# Fitting a helical minibinder to the ARHGEF40 PH domain

The target is the pleckstrin homology (PH) domain of human Rho guanine nucleotide exchange factor 40. The site is a face of beta strands rich in hydrophobic side chains, bordered by loops and positive charges.

Target sequence: DLKEQGQLLHRDPFTVICGRKKCLRHVFLFEHLLLFSKLKGPEGGSEMFVYKQAFKTADMGLTENIGDSGLCFELWFRRRRAREAYTLQATSPEIKLKWTSSIAQLLW

Starting binder, 87 residues: AEEEEEEELEAEEELDEEIMELFLEWLRQAEEQAEEPQGEDGAEQREQRREYIRIVLQIFRNFLERREKRRERRRLRRKERRRRRRA

Predicted complex (target, then binder):
């Protein structure tokens, strides 16, 4: 729906794990777009978000819970040759639940 | 290895194009919503919306800059490969 394409659903920081690397990202969830960014500058000051990566939510899959911490979930994305998988570690269980619930509704 | 690298570059370019289309569609929707007559939104909601738009445009500008740099690097590599073949 056109009105929903511009709606930002969630914006939160995550530790993102891909392979052996851990990276801090500010992630924006839109209805049709998932956007990974890096926050430059001090929080609370003049924030600058630098583009890192984006994916179509239509190509997204979700594993709602990874490990025992209650903080981690996994997203994977279809690509022509291979699927990419990212583990996202939230800063709190509330954020993890918020994101997985919203993503599950988008994938419905 | 050379063939595998070329395939990865093609896949990256295809993803860039898809991402660009999504950003442009989002921008079009955001401009359309900003120009619609007087919603029932309060001043705080309008300012919050402007802040979100500013942030996403900043990120999109970064995306475009990175994409142009990658495309320029590809052009230079193709030029260098042609020189090697002729030599």

The binder lays two helices on this site. Helix 1 runs past the target's Lys56, Ala54 and Leu33 toward Gly6, while helix 2 covers its Phe28, Phe49 and Tyr51.

Each candidate is made from the best design so far and compared with it. All structures and outcomes here are computed by a model, not measured in an assay.

## Around the target's Tyr51 and Ala54

Does Gln58Asn/Arg66Tyr disrupt the binder's association with the target?

Prediction: No, association is about the same. On helix 2, the shorter Asn58 loses glutamine's hydrogen bond to the target's Phe49 backbone. Tyr66 still rests on target Tyr51, giving up a backbone hydrogen bond but removing a positive charge near target Lys52. These effects may offset each other.

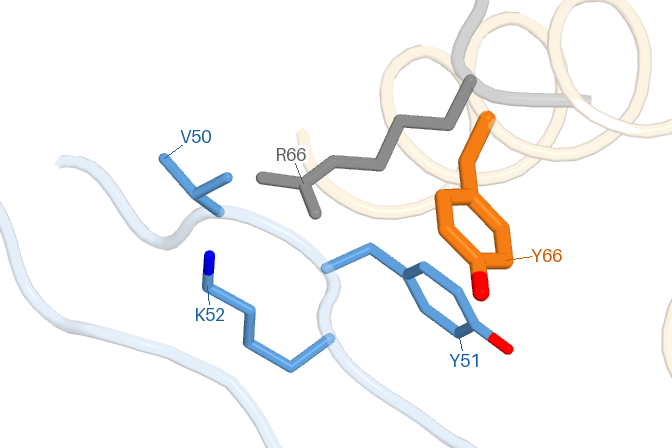
Arg66Tyr beside target Val50, Tyr51 and Lys52, with the old side chain gray, the new one orange and target residues blue. Dashes in these pictures mark polar contacts in a single prediction; only those that persist from model to model count as bonds in the text.

If the binder carried Ala11Gly/Phe63Leu, would its binding get stronger?

Prediction: No, it would weaken instead. Phe63 on helix 2 normally leans on target Tyr51, while Ala11 only grazes target Arg79. The variant cannot be placed confidently. Losing the aromatic ring could be responsible, as could glycine loosening helix 1.

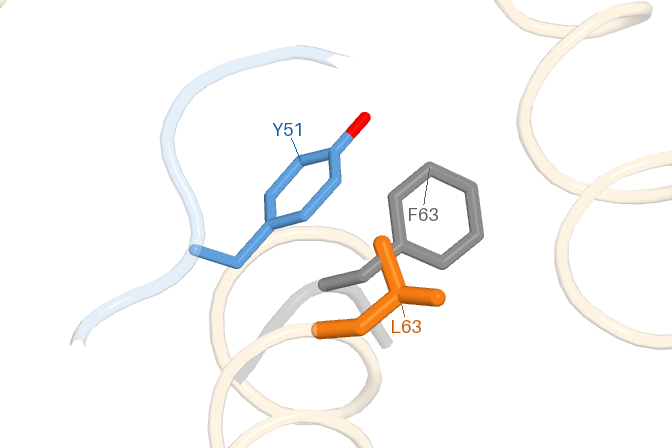
Phe63Leu next to target Tyr51.

Does the Ile19Arg variant bind more tightly than the best design so far?

Prediction: No, binding is weaker. Ile19 on helix 1 sits against target Ala54, and with arginine no reliable complex emerges. A positive charge probably suits this nonpolar spot poorly, especially with target Lys56 nearby.

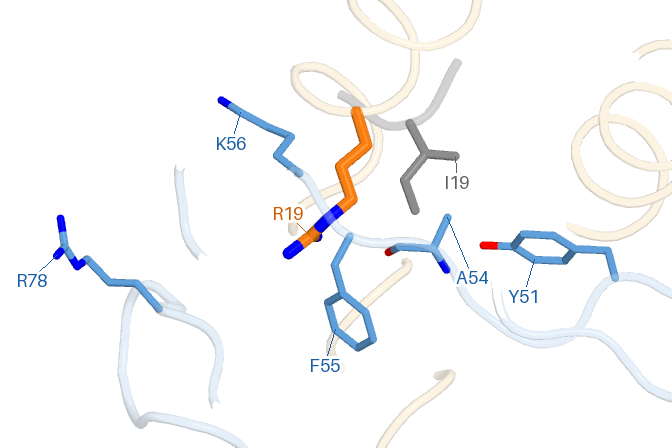
Ile19Arg, laid onto the earlier pose, near target Tyr51, Ala54 and Lys56.

Does Ile19Phe/Asn62Ser disrupt association with the target?

Prediction: No, association is essentially unaffected. Phe19 reaches beyond target Ala54 to Leu33, Leu35 and Tyr51, but the binder's Leu22 and Phe23 lose touch with target Leu33. On helix 2, Ser62 trades packing against target Tyr51 for a hydrogen bond to its backbone. Contacts seem to be redistributed without net gain.

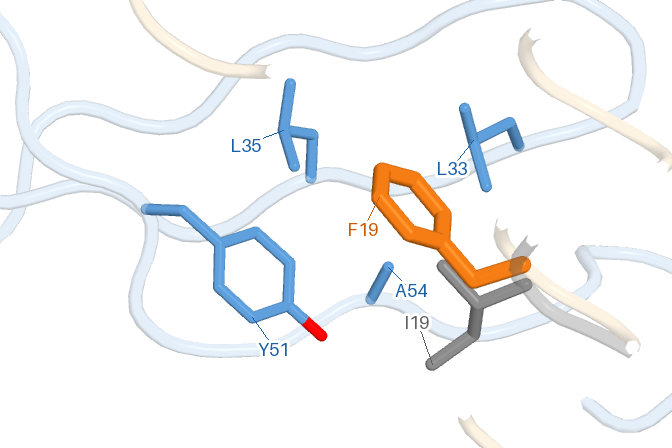
Ile19Phe among target Leu33, Leu35, Tyr51 and Ala54.

## The polar rim of helix 1

Would Gln29Leu make binding stronger?

Prediction: No, binding would stay about the same. Gln29 only brushes the target's Leu2, Lys3 and Gln5, whereas leucine settles against its Gly6. That small loop contact apparently adds little in this setting.

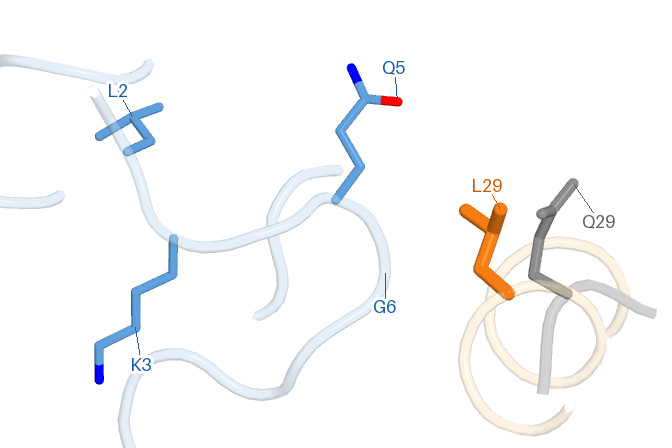
Gln29Leu beside target Leu2, Lys3, Gln5 and Gly6.

Does the Glu25Ser variant hold the target more tightly?

Prediction: No, binding is essentially unchanged. Glu25 skims the target's Leu2 and Gln5, and the shorter serine makes no lasting contact, so there is probably little to lose here.

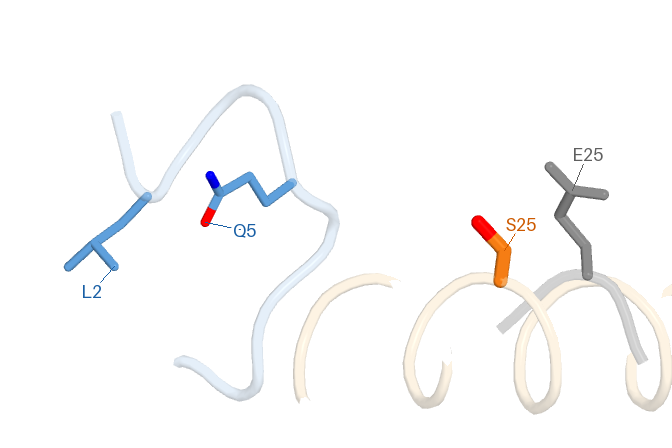
Glu25Ser near target Leu2 and Gln5.

Does Glu12Asp/Glu18Gln disrupt the association?

Prediction: No, association stays much as it is. Asp12 gives up only a faint contact with target Arg79. Gln18 lies against target Lys56 as the glutamate does, suggesting that this contact does not need a negative charge.

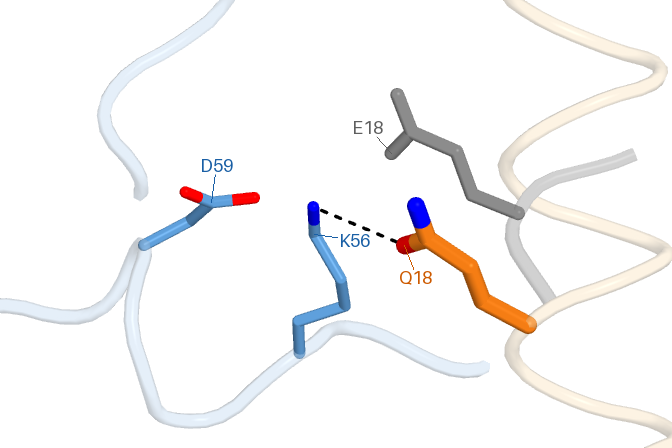
Glu18Gln with target Lys56 and Asp59.

## Helix 2 on the target's strands

If the binder carried Glu18Arg/Val56Ile/Ile59Thr, would binding get stronger?

Prediction: No, it would weaken. Ile59 normally nestles among the target's Phe28, Leu35, Phe49 and Tyr51, and binder Val56 touches target Phe30. The variant has no dependable pose. Threonine may be too small and polar for this patch, though a bulkier Ile56, or Arg18 facing target Lys56, could also contribute.

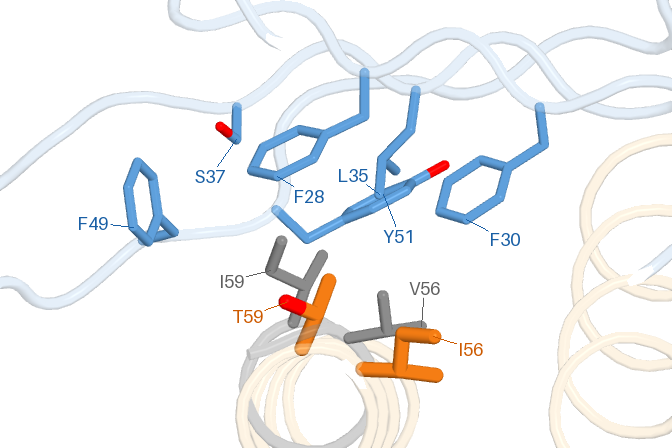
Ile59Thr and Val56Ile, laid onto the earlier pose, with target Phe28, Phe30, Leu35, Phe49 and Tyr51.

Does the Trp26Ser/Ile59Tyr/Arg66Tyr variant bind more tightly?

Prediction: No, binding is weaker, and the binder's placement becomes uncertain. Serine removes the helix 1 tryptophan that touches target Phe30 and hydrogen-bonds to the target's Gly6 backbone, while Tyr59 may crowd the hydrophobic patch. Arg66Tyr, tolerated in an earlier pairing, is a less likely cause.

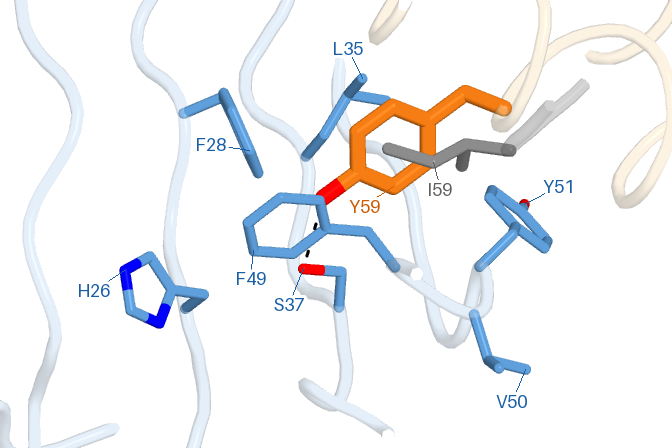
Ile59Tyr among target Phe28, Leu35, Ser37, Phe49 and Tyr51.

Does Glu7Ala/Arg66Ala/Arg84Leu disrupt association with the target?

Prediction: No, association is about the same. Binder positions 7 and 84 have no consistent contact before or after. Ala66 still touches target Tyr51, shedding both arginine's backbone hydrogen bond and its charge near target Lys52. Arginine again looks dispensable here.

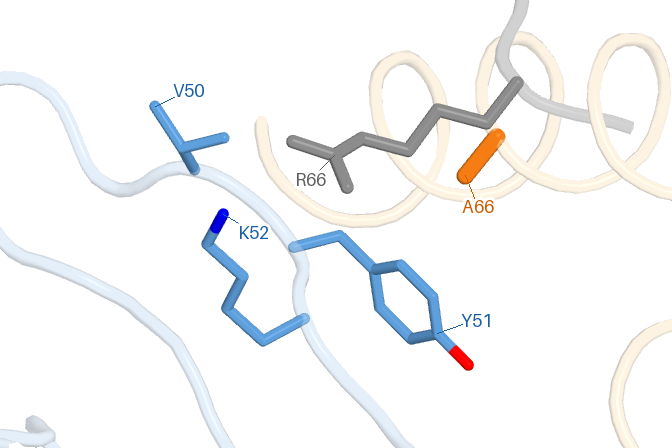
Arg66Ala beside target Val50, Tyr51 and Lys52.

Would binding get stronger with Glu7Asp/Ile19Val/Ile59Gln?

Prediction: No, it would weaken instead, leaving no trustworthy pose. Glutamine brings a polar amide to the patch Ile59 covers, a plausible cause, but valine also shortens the side chain facing target Ala54. Binder Glu7 has no regular contact to lose.

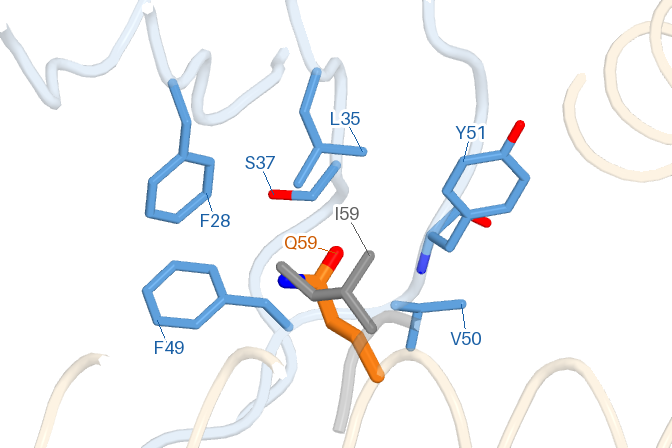
Ile59Gln facing target Phe28, Leu35, Phe49 and Tyr51.

Does the Ile55Ala variant bind more tightly than the best design so far, still the starting sequence?

Prediction: Yes, it binds more tightly. Alanine keeps isoleucine's contacts with target Phe28 and Phe49. Meanwhile, binder Val56 reaches target Phe28, Ile59 reaches target Ser37, and Asn62 gains a hydrogen bond to the target's Tyr51 backbone. The smaller side chain probably lets helix 2 sit closer to the strands. Ile55Ala is carried forward.

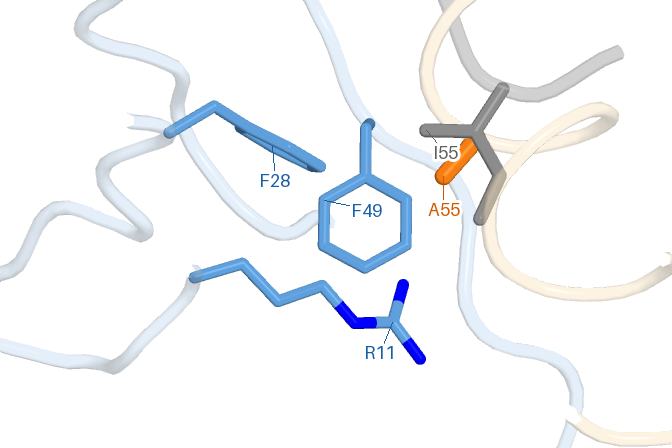
Ile55Ala with target Arg11, Phe28 and Phe49.

Does Asn62Leu disrupt the binder's association?

Prediction: Yes, association is severely disrupted, and no convincing complex remains. Asn62 lies against target Val50 and Tyr51 and hydrogen-bonds to the latter's backbone. Leucine's side chain cannot make that bond and may leave a polar backbone group covered without a partner.

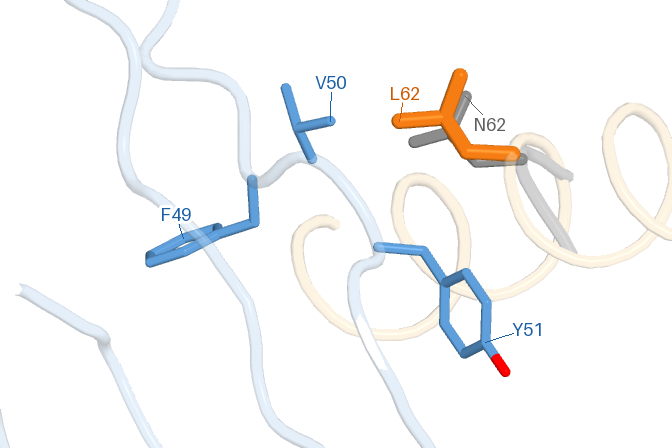
Asn62Leu beside target Phe49, Val50 and Tyr51.

## Where both helices meet the sheet

If the binder carried Glu18Asp/Leu22Met/Phe23Val, would binding strengthen?

Prediction: No, it would weaken. On helix 1, Asp18 keeps a salt bridge to target Lys56, but Met22 leaves the target's His32 and Leu33 for that lysine. Val23 loses most of phenylalanine's packing against target Leu33 and Leu35.

The binder shifts, gaining contacts that include a salt bridge from Asp16 to target Arg79, while Ala55 loses its packing and Gln58 its hydrogen bond with target Phe49. Hydrophobic packing on helix 1 may therefore help position helix 2.

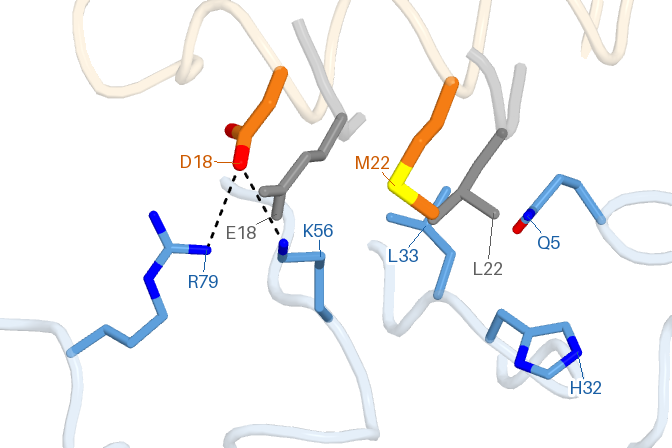
Leu22Met and Glu18Asp near target His32, Leu33 and Lys56.

Does the variant with just Ile59Tyr added bind more tightly?

Prediction: No, binding is far weaker, with no reliable placement. Ile59 now fits among the target's Phe28, Leu35, Ser37, Phe49 and Tyr51. Tyrosine's long, rigid ring and polar tip probably do not fit that space, and this time no other substitution shares the blame.

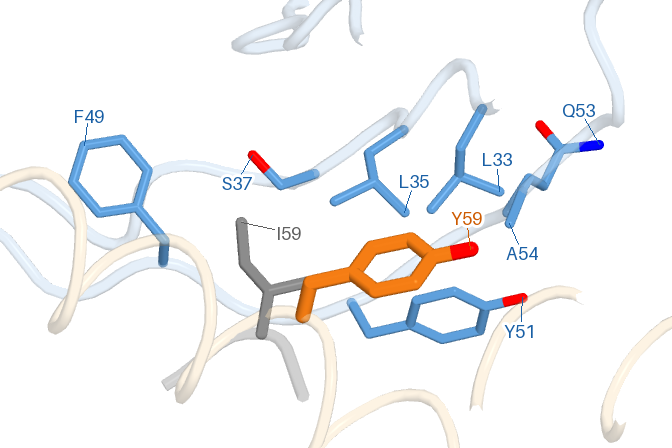
Ile59Tyr, laid onto the earlier pose, near target Leu35, Ser37, Phe49 and Tyr51.

Does Glu7Gln/Phe63Asn disrupt association with the target?

Prediction: Yes, association is greatly disrupted, and the pose is unresolved. In the best design so far, Glu7 makes a backbone hydrogen bond with target Arg80, and Phe63 rests on target Tyr51. Losing the ring seems the likelier cause, since both candidates replacing Phe63 fare worse, but neither isolates it.

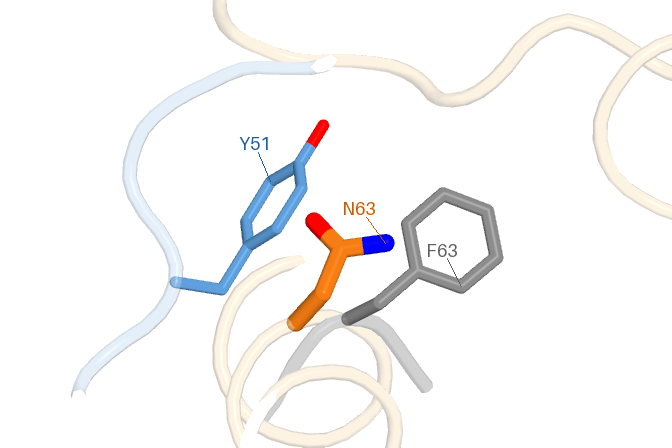
Phe63Asn next to target Tyr51.

## The target's Arg11 and N-terminal loop

Would Glu51Leu strengthen binding to the target?

Prediction: No, binding would stay about the same. Glu51 on helix 2 hardly reaches target Arg11, and leucine finds no regular partner. A salt bridge appears elsewhere, between binder Glu8 and target Arg81, without evident benefit. The substitution is not kept.

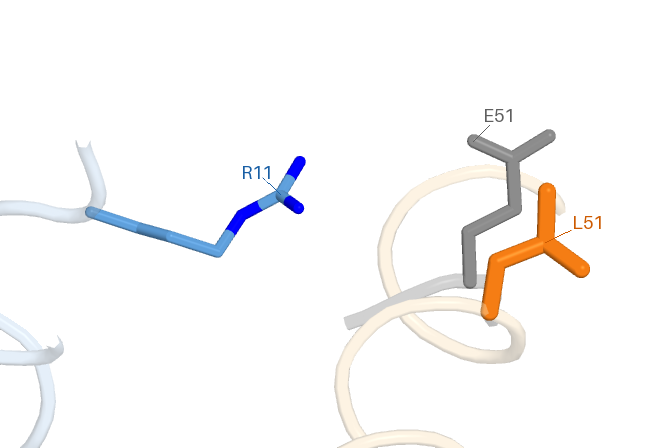
Glu51Leu near target Arg11.

Does the Gln33Arg/Tyr52Asp/Asn62Thr variant bind more tightly than the best design so far?

Prediction: Yes, it binds more tightly. On helix 2, Asp52 gives up tyrosine's contact with target Phe30, stays against target Leu8 and forms a salt bridge with target Arg11. Thr62 preserves the hydrogen bond to the target's Tyr51 backbone, while binder position 33 remains peripheral.

Elsewhere, binder Trp26 gains packing against target Gln7 and Leu8, although some contacts disappear, including binder Arg66's hydrogen bond. The new charge pair is a plausible source of the gain, but its effect is not isolated. All three substitutions are carried forward.

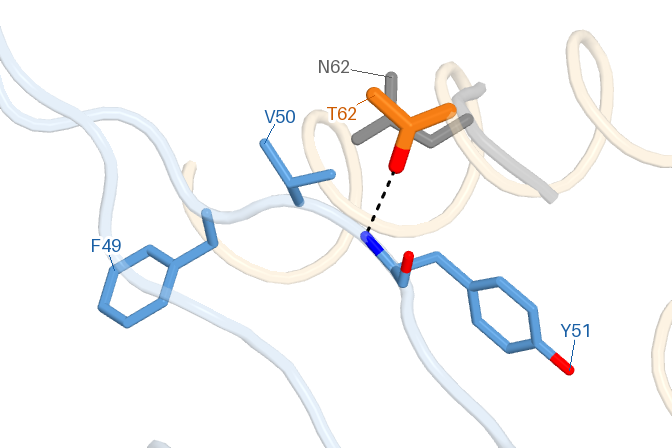
Asn62Thr beside target Phe49, Val50 and Tyr51.

Does Trp26Tyr/Gln29Leu disrupt the binder's association with the target?

Prediction: No, association is promoted. On helix 1, Tyr26 only skims the surface that tryptophan covers and loses the hydrogen bond to target Gly6. Leu29 exchanges glutamine's hydrogen bond to the target's Gln5 backbone for packing against its Gly6 and Gln7.

Binder Glu14 gains a salt bridge to target Lys56, Ile19 reaches target Tyr51 and Leu22 reaches target Phe30, while Ile59 leaves target Leu35. The smaller ring may let helix 1 settle differently. Gln29Leu alone makes little difference in the starting design, so any benefit from it may depend on the other changes. Both substitutions are kept.

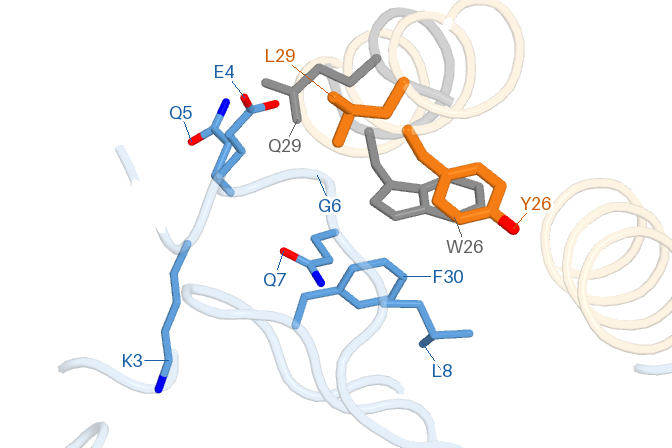
Trp26Tyr and Gln29Leu with target Gln5, Gly6, Gln7, Leu8 and Phe30.

## The whole interface

The best design overall carries Trp26Tyr/Gln29Leu/Gln33Arg/Tyr52Asp/Ile55Ala/Asn62Thr. It is predicted to bind far better than the starting design, and its interface is modelled with confidence.

Final sequence: AEEEEEEELEAEEELDEEIMELFLEYLRLAEERAEEPQGEDGAEQREQRREDIRAVLQIFRTFLERREKRRERRRLRRKERRRRRRA

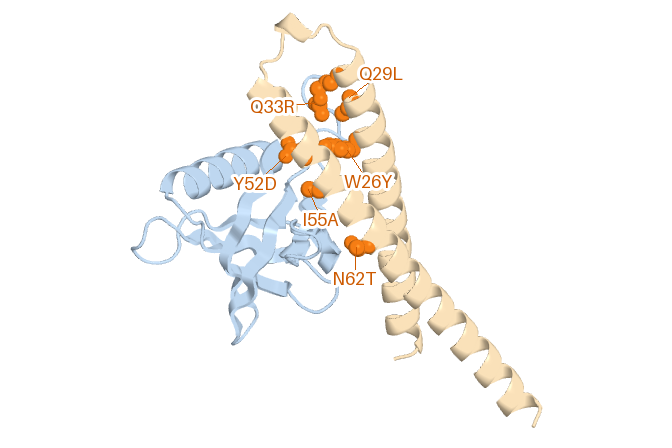
The final complex, with the target pale blue, the binder pale orange and the side chains that differ from the start as orange spheres.

The predictions favor a closely fitted hydrophobic center. On helix 2, that means a small Ala55 over target Phe28 and Phe49, a branched Ile59 among the aromatic rings, and probably a ring at position 63 against target Tyr51. On helix 1, they favor nonpolar side chains at 19, 22 and probably 23, with Tyr26 and Leu29 together beside the target's N-terminal loop.

Around that center, they favor polar groups with partners. Binder Gln58 and a small hydrogen-bonding residue at 62 meet the backbone of target Phe49 and Tyr51, while acidic residues at 4, 14 and 52 pair with target Arg81, Lys56 and Arg11. Binder positions 25, 51 and 66 appear more forgiving.

The clearest things to avoid, by these predictions, are arginine at binder position 19, tyrosine at 59 and leucine at 62. Candidates with several substitutions also caution against polar residues at 59, removing the ring at 63, and changing Leu22 while shrinking Phe23.